Q: The target is a bacterial YlbF family regulator, with this sequence: MTTLSPEIEQAARTLGQALRANPAVQAYLEAAQRVAADPEAADLEKQLYATYEALIARQQKGEQIPREEVEAFYALRDRFFSHPVVQERENALQPLKSLFLEAGVELSAPLGVDYTTLAQKG

The starting minibinder is: SEDLERAVRLKDEFESLRRQLRRVRREGSDEDTEQRIFDLKLKALAVRRDAKRLLAAVASSDDDDDEDGIVVIIHFFAWYIPGMSFTDILRN

A: All structures and binding effects discussed here are computed estimates that experiments would have to confirm.

Q: What does the binder edit I70D do to affinity for the target?

A: It sharply reduces predicted affinity. Ile70, in the binder's third helix, rests against target Leu4, and with aspartate there the binder has no reliable placement. A charge is probably costly at this nonpolar contact. The starting design remains the reference, the best so far and the base for each edit.

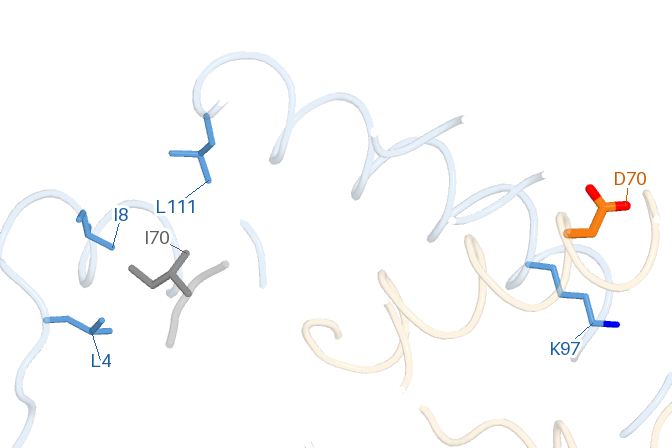
I70D is shown with the old side chain in gray, the new one in orange, and target Leu4, Ile8, Lys97 and Leu111 in blue. Here and below, any dashes link polar atoms that lie close in one sampled model; the description keeps to bonds found in a majority of the models.

Q: Is E15S+D39N tolerated without loss of affinity?

A: Yes, predicted affinity is about unchanged. In the binder's first helix, Glu15 touches target Gly122, while serine finds no lasting partner. In the second, Asp39 and its replacement both hydrogen-bond to target Gln59 through the binder's backbone, which may explain why the charge is dispensable. Neither edit is kept.

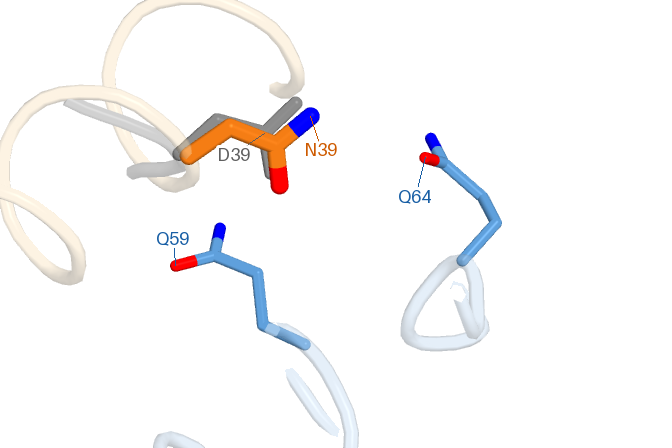
D39N is shown with target Gln59 and Gln64.

Q: Tell me if A46W compromises binding.

A: Yes, modelled binding is compromised. Ala46, in the binder's second helix, sits against target Ile56, and the tryptophan design has no dependable pose. A spot that suits a methyl group may lack room for a double ring, so alanine stays.

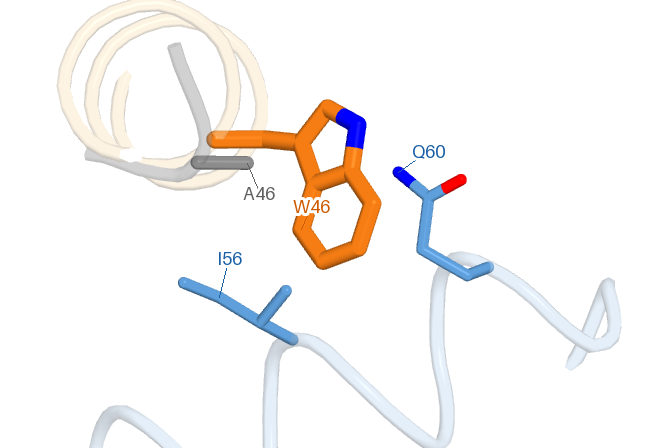
A46W is shown with target Ile56 and Gln60.

Q: Suppose I introduce A46W+F77A. What happens to binding?

A: Predicted binding decreases, and the pair is dropped. Besides changing the contact with target Ile56, it removes the binder's third-helix Phe77 ring, which lies against target Phe100. No clear pose emerges. Since A46W is unfavorable alone, the cost of F77A cannot be separated out.

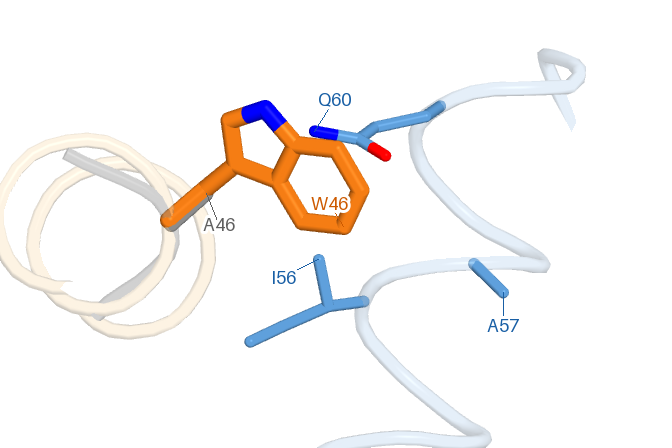
A46W is shown with target Ile56, Ala57 and Gln60.

Q: What does F86K do to affinity?

A: It leaves computed affinity about where it is. Phe86, in the binder's fourth helix, contacts target Leu48, Tyr49 and Tyr52. Lysine keeps both tyrosines, plausibly through its long hydrocarbon stem, while the pose shifts and binder Ile81 gains target Leu101. The reference is unchanged.

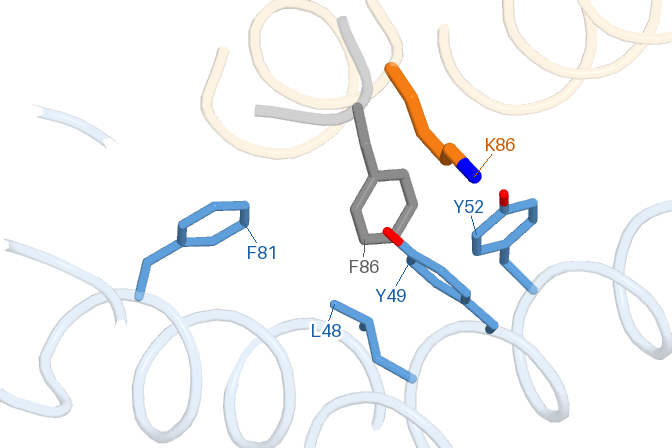
F86K is shown with target Leu48, Tyr49, Tyr52 and Phe81.

Q: Is F38M+I70M tolerated without loss of affinity?

A: No, predicted affinity falls. Phe38, in the binder's second helix, nestles among target Ile65, Val70, Phe73 and Tyr74, while binder Ile70 meets target Leu4. With two methionines, the placement becomes uncertain. Both are still nonpolar, which suggests that shape matters, though either edit could be responsible. Neither carries forward.

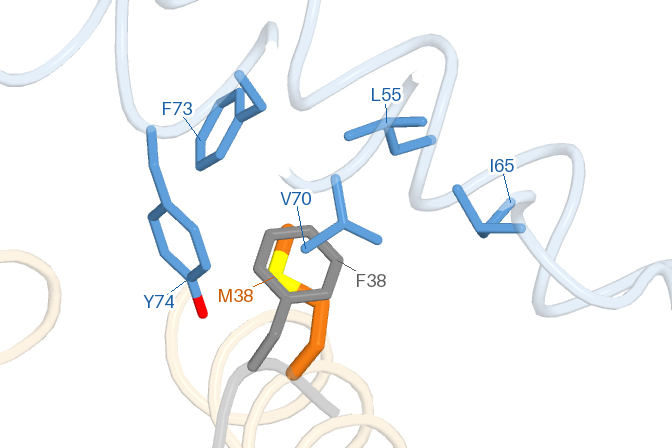
F38M is shown with target Ile65, Val70, Phe73 and Tyr74.

Q: Tell me whether R49Y compromises binding.

A: Yes, severely, in the prediction. Arg49, in the binder's second helix, forms a salt bridge with target Glu53, and the tyrosine design cannot be placed with confidence. A neutral, rigid ring presumably cannot replace that charge pairing. The reference keeps arginine.

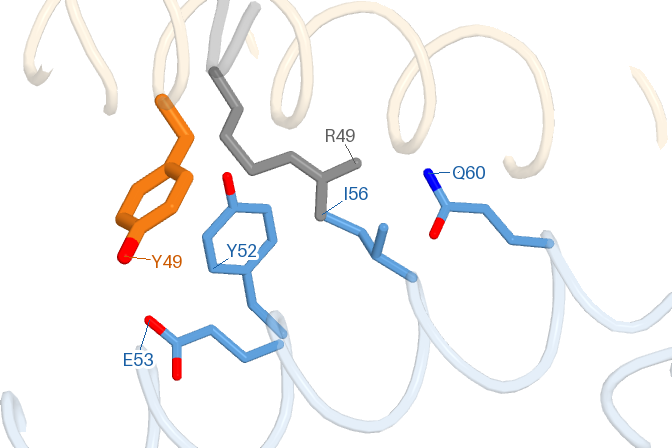
R49Y is shown with target Tyr52, Glu53 and Ile56.

Q: If I introduce T87A, what happens to binding?

A: Predicted binding increases, and this design becomes the reference. Thr87, in the binder's fourth helix, touches target Phe81 and Glu90 and hydrogen-bonds to the latter. Alanine keeps only the Phe81 contact. The contacts do not explain the gain, though alanine's stronger preference for helices may contribute.

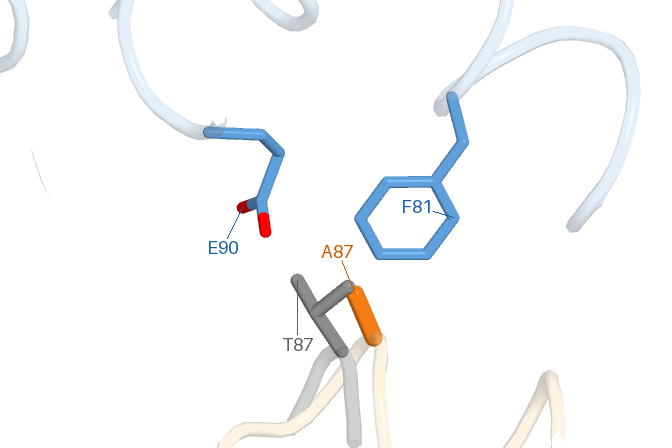
T87A is shown with target Phe81 and Glu90.

Q: What does I74Y do to the affinity of this new reference?

A: It reduces expected affinity and is not kept. Ile74, in the binder's third helix, leans on target Leu107, whereas tyrosine makes no consistent contact. The pose shifts, and target Phe100 meets binder Tyr80 in place of Ile81. The larger, more polar ring may fit poorly where isoleucine sits.

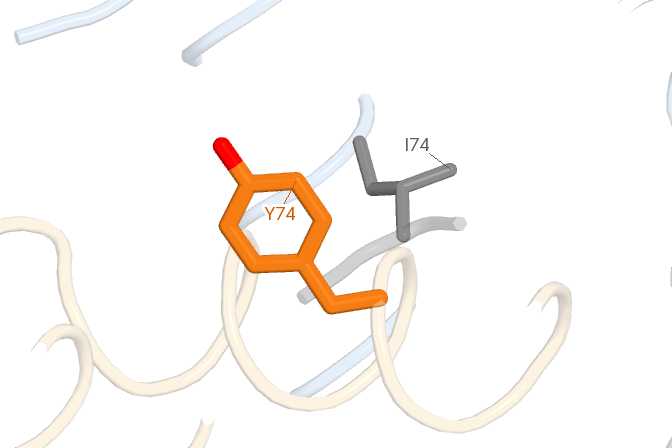
I74Y is shown with the earlier binder overlaid on this design's pose.

Q: Is L42M+A78M tolerated without loss of affinity?

A: Yes, computed affinity is about the same. In the binder's second helix, Leu42 contacts target Leu55, Ile56 and Gln59, while methionine contacts Leu55 and Phe73. In the third, Ala78 grazes target Phe100, Leu101 and Gly104, while methionine has no steady partner.

Nearby, binder Phe38 loses target Phe73 and binder Lys43 loses target Gln59, and binder Asp39 trades its backbone hydrogen bond to Gln59 for a side-chain one. The interface seems to rearrange without net benefit, so the reference stands.

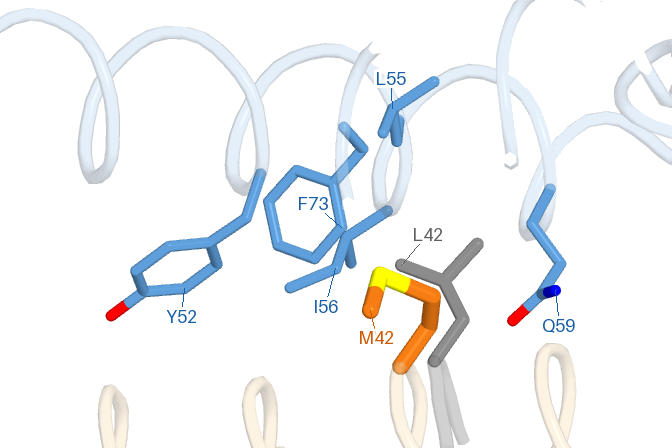
L42M is shown with target Leu55, Ile56, Gln59 and Phe73.

Q: Tell me if E15N compromises binding.

A: No, predicted binding is intact. Binder Glu15 has no persistent target contact in the current reference, and neither does asparagine, so there appears to be little to gain or lose. Glutamate stays.

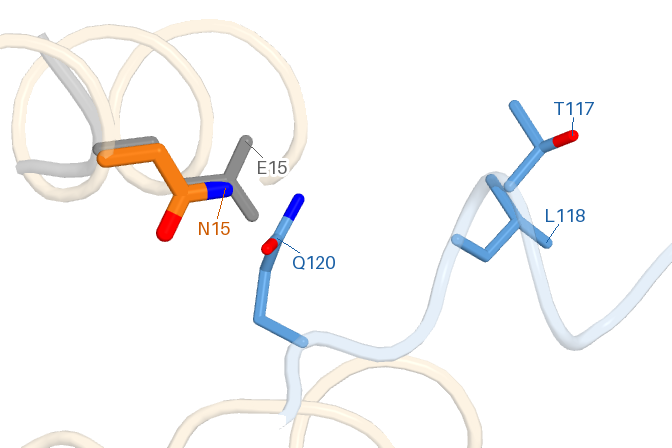
E15N is shown with target Thr117, Leu118 and Gln120.

Q: Say I introduce F38E. What happens to binding?

A: Modelled binding decreases steeply. The edit removes the binder's ring from among target Ile65, Val70, Phe73 and Tyr74, and no trustworthy pose remains. This hydrophobic cluster probably cannot repay the cost of stripping water from a carboxylate. The reference keeps phenylalanine.

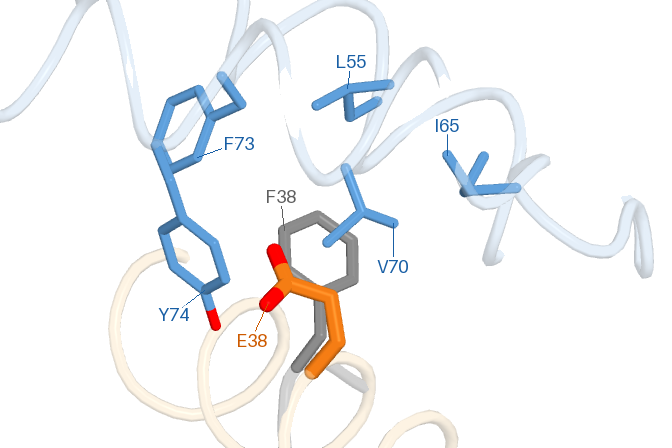
F38E is shown with target Ile65, Val70, Phe73 and Tyr74.

Q: What does L42H+A78M do to affinity?

A: It greatly reduces predicted affinity, and both edits are dropped. Binder Leu42 lies against target Leu55, Ile56 and Gln59, and binder Ala78 only brushes the target, while the edited design has no reliable pose. Because A78M is tolerated alongside L42M, the likelier cause is polar histidine in a largely nonpolar site.

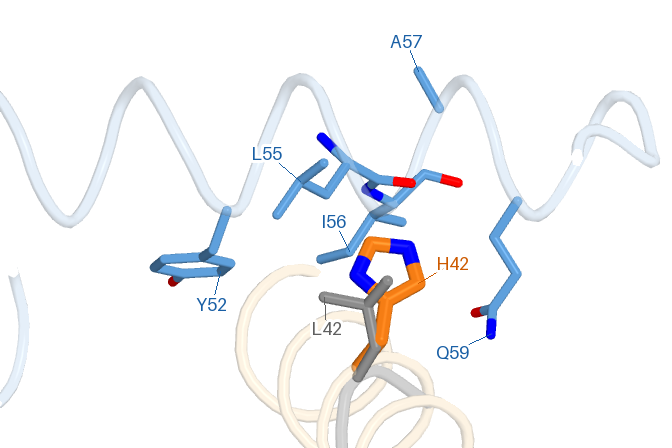
L42H is shown with target Tyr52, Leu55, Ile56 and Gln59.

Q: Is H75F+N92P tolerated without loss of affinity?

A: Yes, and predicted affinity even improves, so both edits join T87A in the reference. His75, in the binder's third helix, rests on target Tyr115, which phenylalanine only skims. At the binder's tail, Asn92 has no stable contact, whereas proline settles against target Arg77. That contact and a stiffer tail could help, but neither edit is tested alone.

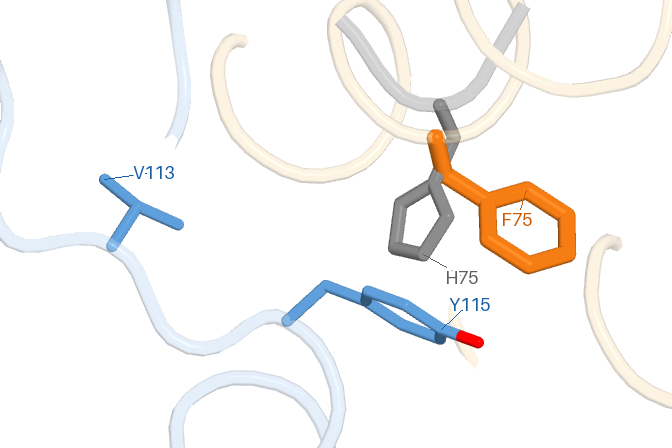
H75F is shown with target Val113 and Tyr115.

Q: Tell me if R48P+R49H compromises binding.

A: Yes, computed binding is badly compromised. Binder Arg48 lightly touches target Tyr49 and Tyr52, and binder Arg49 pairs with target Glu53. After the edits, the placement is uncertain. Proline may disrupt the second helix, and the shorter, mostly neutral histidine is unlikely to sustain the salt bridge. Both arginines stay.

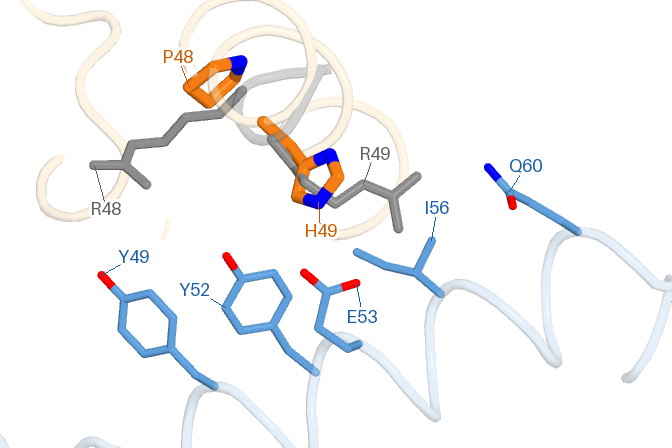
R48P+R49H is shown with target Tyr49, Tyr52 and Glu53.

Q: Suppose I introduce V72G+F86L. What happens to binding?

A: Predicted binding increases, and both edits enter the reference. Neither valine nor glycine at position 72, in the binder's third helix, makes steady target contact. Binder Phe86 here meets target Leu48, Tyr49, Tyr52 and Phe81, of which leucine keeps Tyr49 and Phe81.

Elsewhere, binder Phe76 gains target Phe100 and binder Trp79 gains target Leu118. The benefit may come indirectly from better seating of the third helix, and it cannot be assigned to either edit.

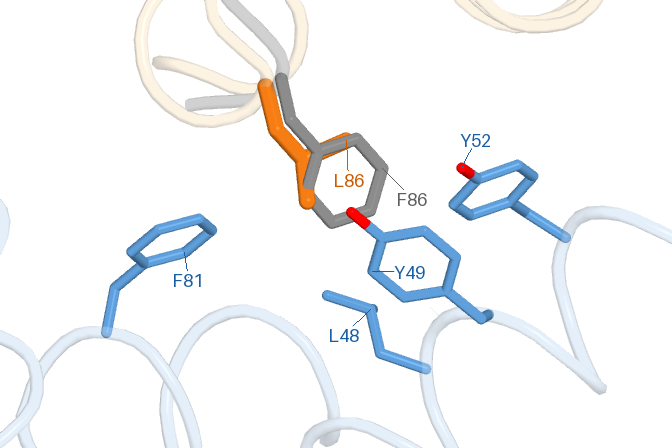
F86L is shown with target Leu48, Tyr49, Tyr52 and Phe81.

Q: What does K11R+V71I do to affinity?

A: It leaves expected affinity essentially alone. In the binder's first helix, Lys11 touches target Leu118, a contact arginine gives up. In the third, Ile71 reaches target Leu4, where valine has no regular partner. Binder Ile74 also loses target Tyr115, and binder Trp79 loses target Ala119. The changes may offset each other, and the reference stands.

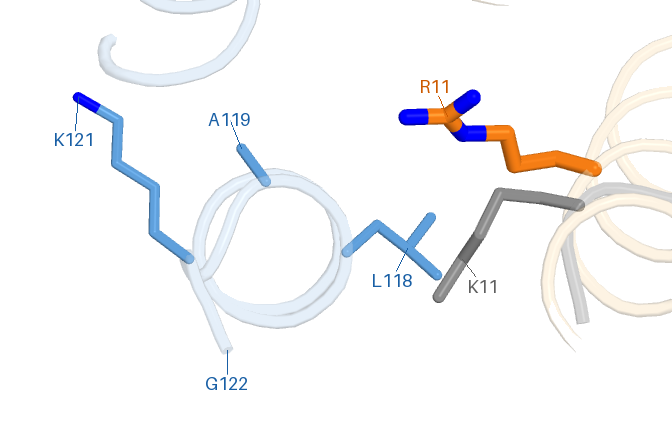
K11R is shown with target Leu118, Ala119, Lys121 and Gly122.

Q: Is F38I+I74M tolerated without loss of affinity?

A: No, the predicted loss is large. Binder Phe38 occupies its hydrophobic cluster and binder Ile74 contacts target Leu107, Leu111 and Tyr115, but the edited design has no convincing pose. Nonpolar character alone seems insufficient at one or both sites. Neither edit is kept.

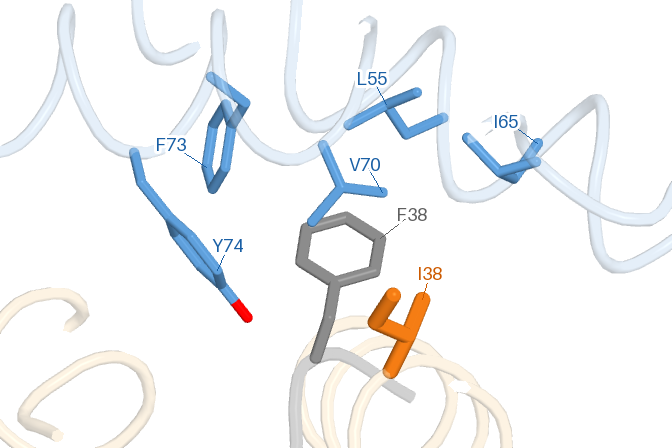
F38I is shown with target Ile65, Val70, Phe73 and Tyr74.

Q: Tell me whether L4M compromises binding.

A: No, modelled binding is intact. Neither leucine nor methionine at this position in the binder's first helix steadily engages the target. Binder Gln35 loses its contact with target Gln64, and binder Ile74 loses target Leu111, at no evident cost. The reference is unchanged.

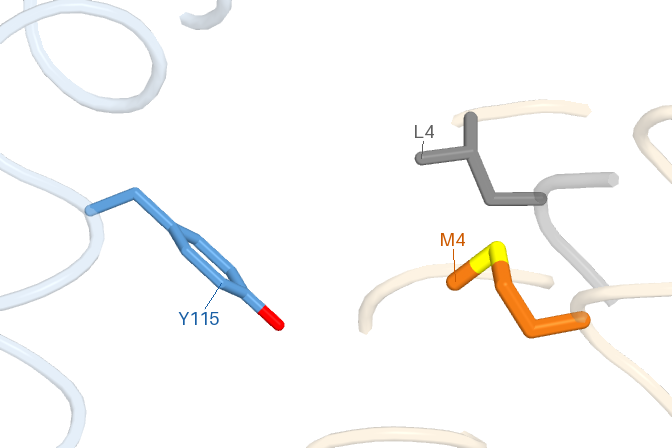
L4M is shown with target Tyr115.

Q: Which design is best overall?

A: It is the reference carrying V72G+H75F+F86L+T87A+N92P, which has a confidently modelled interface and is predicted to bind far better than the start. Its sequence is: SEDLERAVRLKDEFESLRRQLRRVRREGSDEDTEQRIFDLKLKALAVRRDAKRLLAAVASSDDDDDEDGIVGIIFFFAWYIPGMSLADILRP

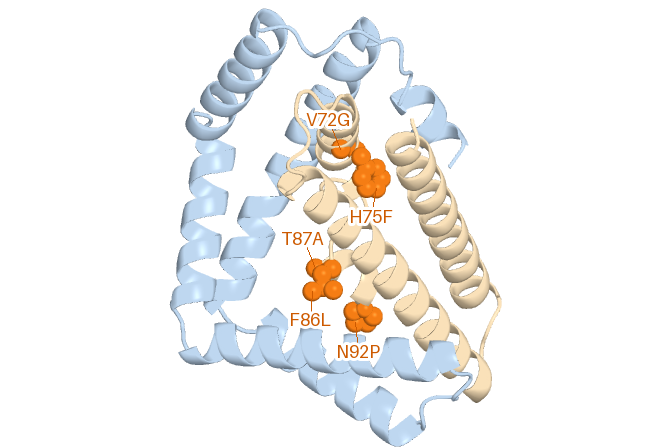
The whole final complex shows the target in pale blue and the binder in pale orange, with side chains that differ from the start as orange spheres.

Q: What does this target want from a binder?

A: The predictions favor well-fitted nonpolar side chains, supported by charge pairing. On the binder's second helix, that means aromatic Phe38 in the cluster around target Phe73, leucine or methionine at 42 against target Leu55, small Ala46 against target Ile56, and positive Arg49 opposite target Glu53.

On the third helix, they favor aliphatic Ile70 and Ile74 against target Leu4, Leu107 and Leu111. The best model also sets binder Phe76 and Phe77 against target Phe100 and binder Trp79 against target Leu118, though their separate contributions are untested.

Toward the binder's tail, they favor small Ala87 beside target Phe81. Position 86 needs no aromatic ring, and Leu86 and Pro92 are favored together with their partner edits, V72G and H75F respectively. Binder positions 4, 11 and 15 appear permissive for the edits tried.

The predictions argue against negative charge at binder positions 38 and 70, bulky rings at 46 and 74, and losing the positive charge at 49. On the weaker evidence of paired edits, they also disfavor histidine at 42 and proline within the second helix.